# Designing an antibody Fv against the FtsQ POTRA domain

The target was the POTRA domain of the cell division protein FtsQ from Coxiella burnetii: LPFRQIKITVSSDHIKMAELKDIVVHHIQGGFFSFNASALQTALMSLPWVHDVSVRRIWPNELEIQVEEQ

The starting binder was an antibody Fv: VH: EVKLVESGGGLVKPGGSLKLSCAASGFTFSKYAMSWVRQTPEKRLEWVATIFRRGYPAYSLDSVKGRFTFFRDNARNTLYLQMSSLRSEDTAMYFCSRERDADDTSYWGQGTLVTVSS VL: DVLMTQTPLSLPVGLGDQASISCRSSQSGLQNTVKNNLEWYLQKPGQSPKLLIYKVSNRASGVPDRFSGSGSGTDFTLKISRVEAEDLGVYYCFQDQGLLYTFGGGTKLEIK

Binder residues carry the prefix H: (heavy chain) or L: (light chain), while target residues have none. Numbering is sequential along each chain and follows no antibody scheme. All structures and binding effects were computed, not measured.

The site combined a helical face, including Lys21, Asp22, Val25 and His26, with a strand bearing Ile6 and Ile8. CDR-H2 lay against the helix, and CDR-L3 spanned helix and strand. At the edges, the binder formed salt bridges with Arg4 and Asp13. Each variant was built on and compared with the incumbent, the best design so far.

## 1. L:Val34Ile

L:Val34, in CDR-L1, rested against Val10. Against the incumbent, L:Val34Ile likely tied on binding and was not kept. The isoleucine only grazed Ser11, so its extra carbon apparently found no useful hydrophobic surface.

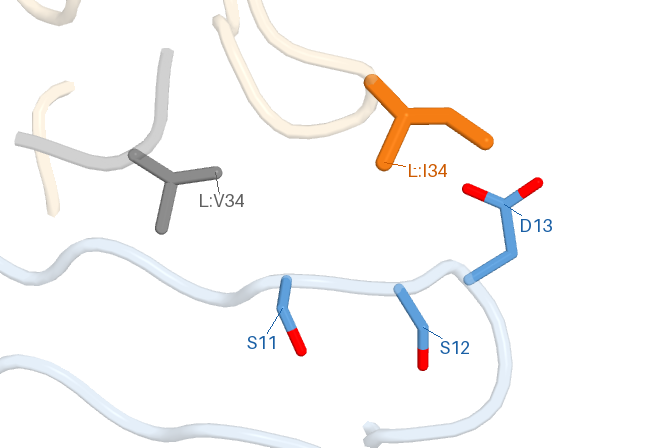
L:Val34Ile near Ser11, Ser12 and Asp13, with the old side chain in gray, the new one in orange and target residues in blue. These views use one predicted model apiece and draw its polar contacts as dashes; the text counts only contacts that most of the models share.

## 2. L:Thr33Gly

Neighboring L:Thr33 had no steady contact with the target. Introducing L:Thr33Gly left the predicted grip about the same, and the incumbent stayed. Glycine made no lasting contact either. Elsewhere, H:Glu99 met Ala18 and L:Leu100 met Lys7, without evident benefit.

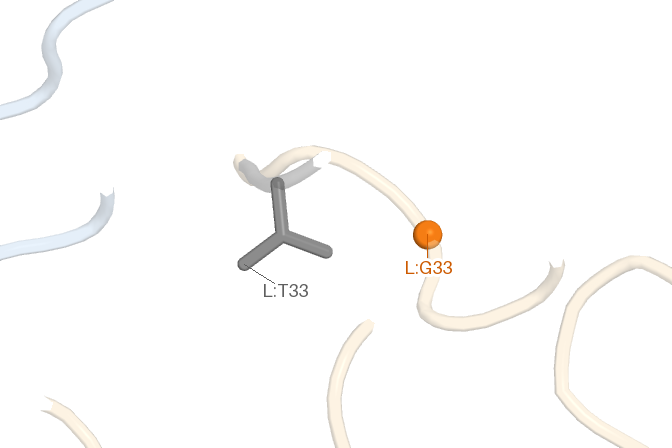
L:Thr33Gly, with no target residue close enough to be drawn.

## 3. L:Thr33His

L:Thr33His put an imidazole ring at the same unengaged position. The complex was predicted to hold about as tightly as the incumbent's, so threonine remained. The histidine touched and hydrogen-bonded to Glu68, while H:Tyr56 gained a hydrogen bond to His26. Such polar bonds may merely repay the cost of displacing water.

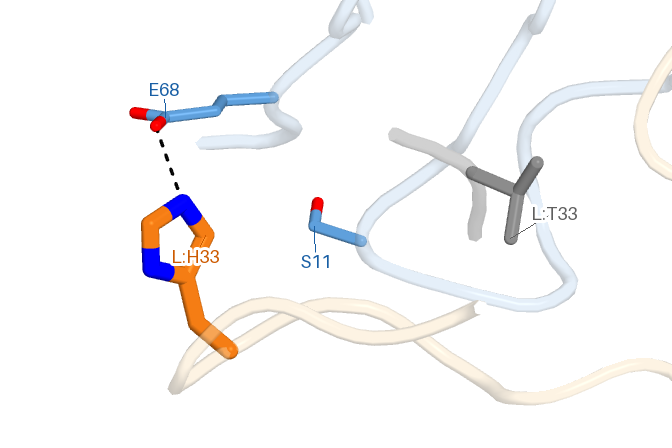
L:Thr33His with Ser11 and Glu68.

## 4. H:Phe52Lys

H:Phe52, in CDR-H2, lay across Lys21, Asp22 and Val25 on the helix. For the H:Phe52Lys variant, predicted affinity fell sharply, and it was discarded. No reliable pose emerged. Plausibly, a flexible, charged chain could not replace a broad nonpolar ring over Val25 and the aliphatic stem of Lys21.

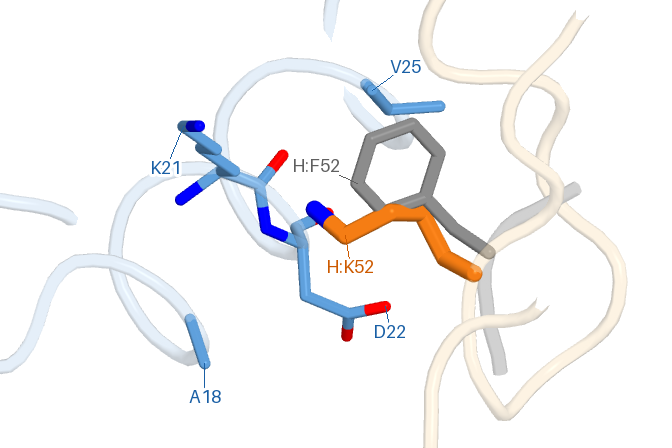
H:Phe52Lys laid onto the incumbent's pose, beside Ala18, Lys21, Asp22 and Val25.

## 5. L:Leu100Ile

L:Leu100, in CDR-L3, did not steadily touch the target. L:Leu100Ile likely drew level with the incumbent on binding and was set aside. Isoleucine was equally unengaged, which suggested that side-chain branching mattered little here.

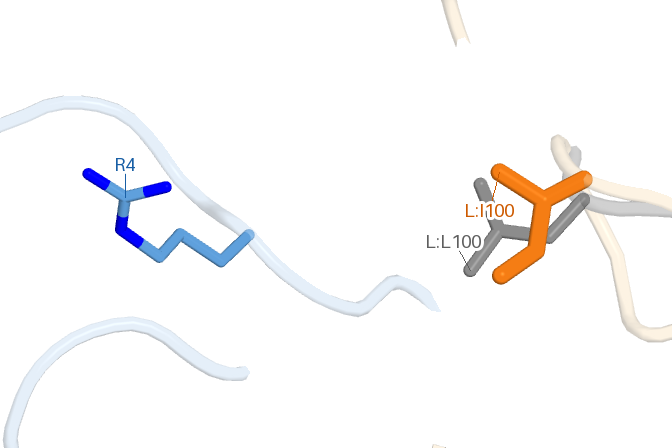
L:Leu100Ile near Arg4.

## 6. L:Gly98Arg

L:Gly98, also in CDR-L3, hydrogen-bonded to Lys21 through its backbone. Grafting L:Gly98Arg onto the incumbent loosened its predicted grip, so glycine stayed. The variant could not be placed with confidence. A long side chain may have crowded a loop that needed to approach Lys21 closely.

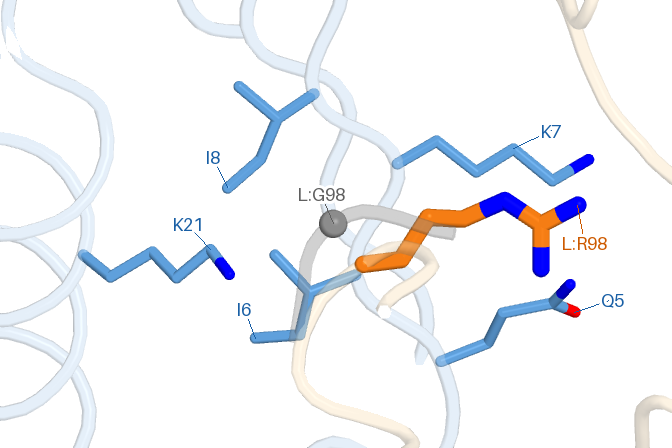
L:Gly98Arg with Gln5, Ile6, Lys7, Ile8 and Lys21.

## 7. H:Arg54His

H:Arg54, in CDR-H2, leaned against His26. The H:Arg54His variant was modelled to bind about as tightly as the incumbent and was not adopted. The shorter histidine had no persistent target contact, implying that the His26 contact contributed little in this design.

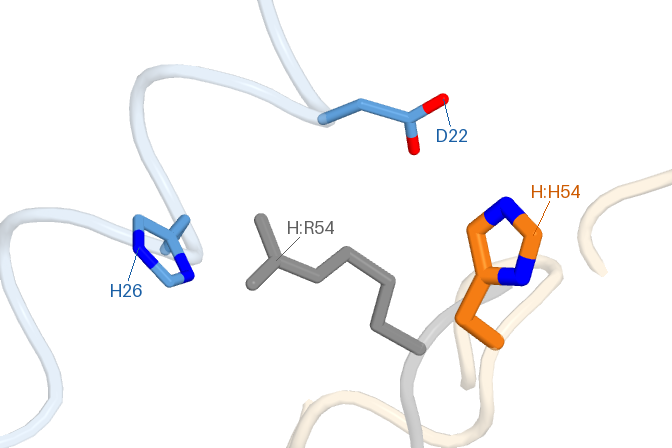
H:Arg54His with Asp22 and His26.

## 8. L:Asp96Arg

L:Asp96, in CDR-L3, formed a salt bridge with Lys21, and L:Asp96Arg reversed its charge. Predicted affinity improved, and this variant became the incumbent.

The arginine sat near the like charge of Lys21, so the local contacts did not explain the gain. Elsewhere, H:Arg53 acquired a backbone hydrogen bond with Asp22, and L:Thr33 settled against Thr9. A small shift in the overall fit may have outweighed the lost ion pair.

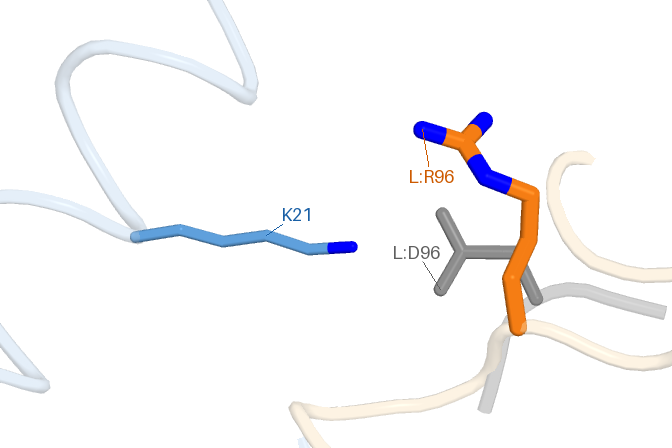
L:Asp96Arg beside Lys21.

## 9. L:Gly98Arg with L:Arg96 present

In the new incumbent, the backbone of L:Gly98 still bonded to Lys21. Against this design, L:Gly98Arg likely lost heavily on binding and was dropped.

The arginine hydrogen-bonded to Gln5, paired with Glu62 and pressed against the like-charged Lys7. Other residues gained contacts with Ile6, Ile8 and Met17. However, position 98 no longer bonded to Lys21, and the helix lost further ties: H:Arg53's backbone bond with Asp22, H:Tyr56's contact with Gln29 and L:Leu99's with Val25. The bulky side chain seemed to pull the binder out of its seat on the helix.

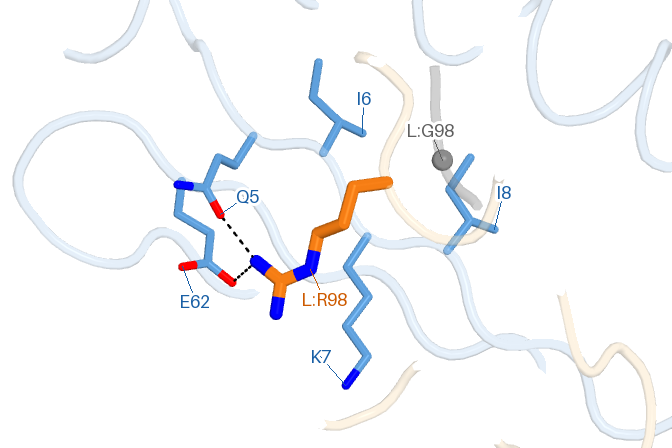
L:Gly98Arg with Gln5, Ile6, Lys7, Ile8 and Glu62.

## 10. L:Thr33Val

L:Thr33 now rested on Thr9, and L:Thr33Val exchanged its hydroxyl for a methyl group. The substitution weakened the predicted grip and was rejected. Valine only brushed Thr9, perhaps because a wholly nonpolar side chain suited this polar edge less well. Glycine and histidine had been tolerated here, but in a design that lacked the Thr9 contact.

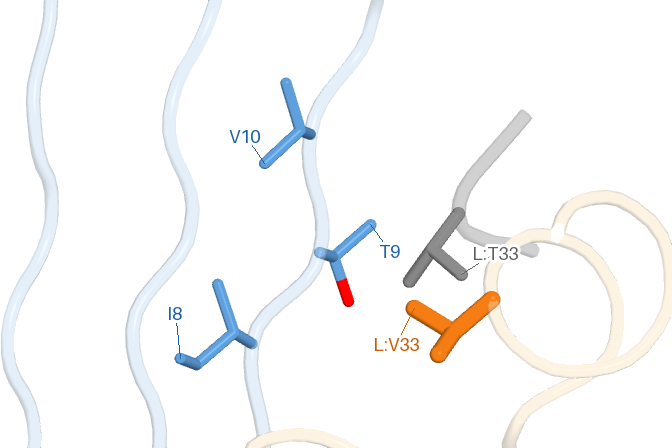
L:Thr33Val with Ile8, Thr9 and Val10.

## 11. H:Thr105Pro

H:Thr105, in CDR-H3, made no sustained contact with the target. The H:Thr105Pro complex was predicted to hold together more tightly, and the variant took over as incumbent.

Proline did not engage the target either, but CDR-H2 adjusted on the helix. H:Arg53 gave up its salt bridge with Asp22 and gained contact with Ala18, while H:Arg54 formed a backbone hydrogen bond with Asp22. Proline restricts backbone motion, so it may have acted indirectly by steadying CDR-H3.

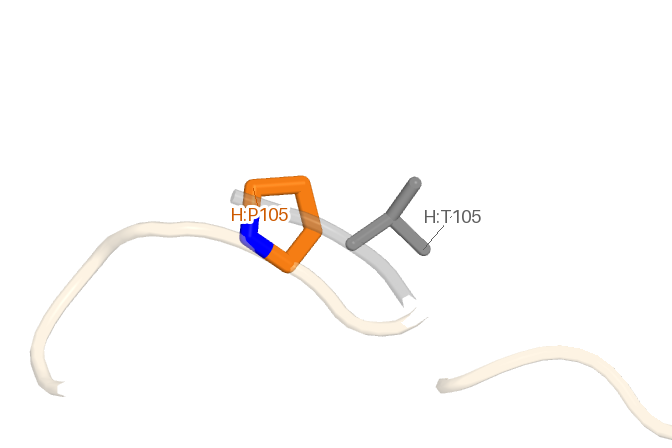
H:Thr105Pro, with no target residue near enough to appear.

## 12. H:Arg53Tyr

H:Arg53 lay along Ala18, Glu19 and Asp22, with a backbone hydrogen bond to Asp22. For H:Arg53Tyr, predicted affinity held roughly steady, and arginine was retained. Tyrosine preserved that bond and still covered Ala18 and Glu19. Despite the acidic neighbors, positive charge appeared dispensable at this position.

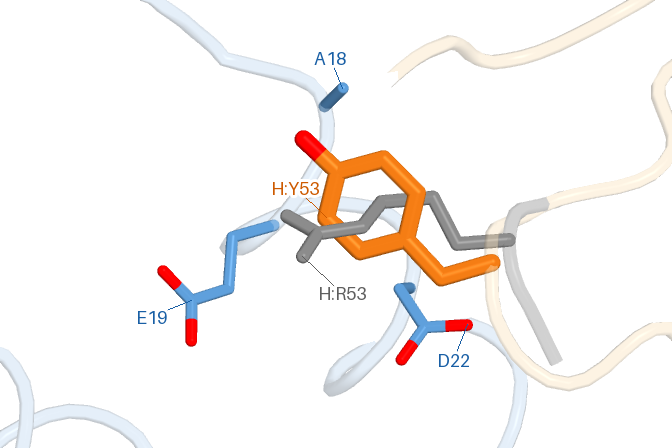
H:Arg53Tyr with Ala18, Glu19 and Asp22.

## 13. H:Phe52Met

H:Phe52 still covered Lys21, Asp22 and Val25. Against the incumbent, H:Phe52Met likely lost on binding and was not kept.

Methionine reached the same residues. H:Arg53 regained its salt bridge, L:Leu99 made a backbone bond with Ile6, and L:Leu100 touched Gln5. Yet H:Arg54 lost its hold on Asp22, including a salt bridge and the backbone bond. A flexible nonpolar chain apparently supported this loop less well than a rigid ring.

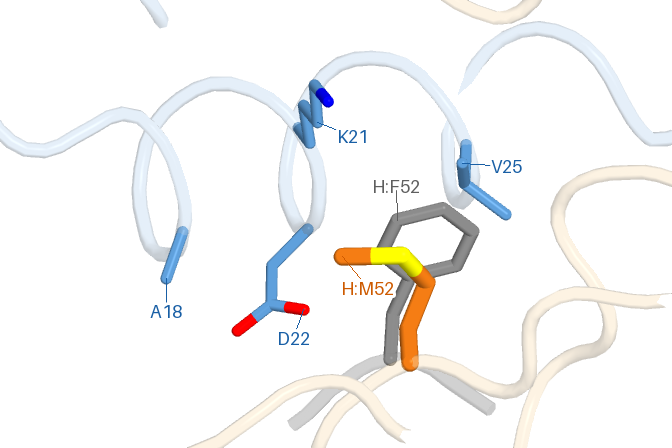
H:Phe52Met with Ala18, Lys21, Asp22 and Val25.

## 14. H:Phe52His

H:Phe52His placed a smaller, polar ring over the same patch of Lys21, Asp22 and Val25. The modelled grip became far weaker, so phenylalanine stayed. No trustworthy pose was obtained. Together with lysine and methionine, this suggested that the position needed both a flat ring and a nonpolar surface.

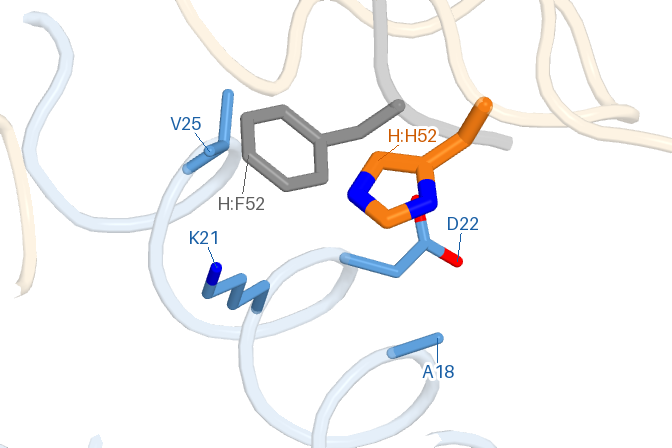
H:Phe52His with Ala18, Lys21, Asp22 and Val25.

## 15. L:Gly29Pro

L:Gly29, in CDR-L1, had no stable contact with the target. The L:Gly29Pro variant was predicted to bind more tightly and became the incumbent. Proline had no such contact either, so direct interactions offered no explanation. Replacing the most flexible residue with the most constrained may have lowered the cost of ordering the loop.

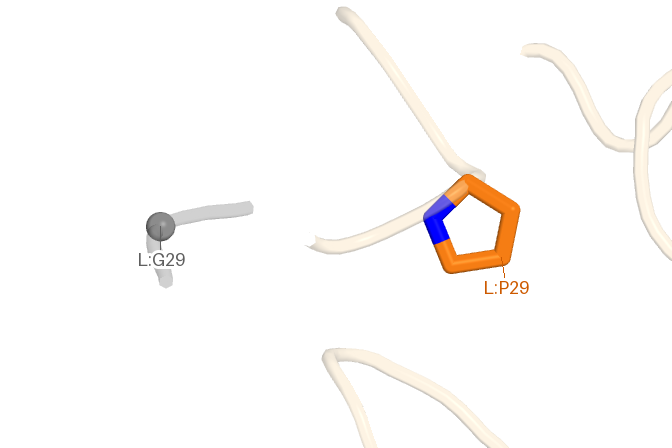
L:Gly29Pro, with no target residue within drawing range.

## What this target wants from a binder

The best design overall combined L:Asp96Arg, H:Thr105Pro and L:Gly29Pro. It was predicted to bind far better than the start, although its modelled interface was only moderately confident.

Its sequence was: VH: EVKLVESGGGLVKPGGSLKLSCAASGFTFSKYAMSWVRQTPEKRLEWVATIFRRGYPAYSLDSVKGRFTFFRDNARNTLYLQMSSLRSEDTAMYFCSRERDADDPSYWGQGTLVTVSS VL: DVLMTQTPLSLPVGLGDQASISCRSSQSPLQNTVKNNLEWYLQKPGQSPKLLIYKVSNRASGVPDRFSGSGSGTDFTLKISRVEAEDLGVYYCFQRQGLLYTFGGGTKLEIK

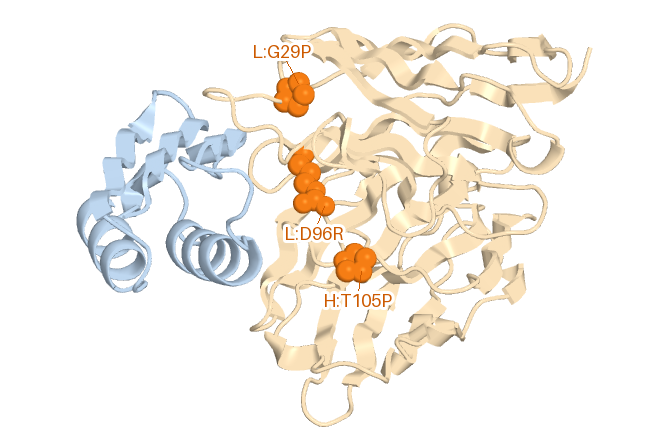
The whole final complex, with the target in pale blue, the binder in pale orange and side chains that differ from the start as orange spheres.

The predictions favored a close fit to the helix around Lys21, Asp22 and Val25. This called for the nonpolar ring of H:Phe52 and the compactness of L:Gly98, whose backbone bonded to Lys21. Position H:53 accepted either arginine or tyrosine. At L:96, arginine was preferred to aspartate despite the nearby Lys21, and beside Thr9, L:Thr33 was preferred to valine.

Other contacts in the final model were never tested by substitution. H:Tyr56 covered Val25, His26 and Gln29, L:Leu99 bridged Ile6 and the helix, and L:Tyr101 hydrogen-bonded to Lys21. In CDR-H3, H:Asp101 bonded to the backbone of Met17 and Ala18, and H:Asp104 paired with Lys16.

Away from direct contact, the predictions favored proline at H:105 and L:29, probably for loop rigidity. They argued against polar or flexible replacements at H:52, against arginine's bulk at L:98, and against trading the hold on the helix for new contacts elsewhere.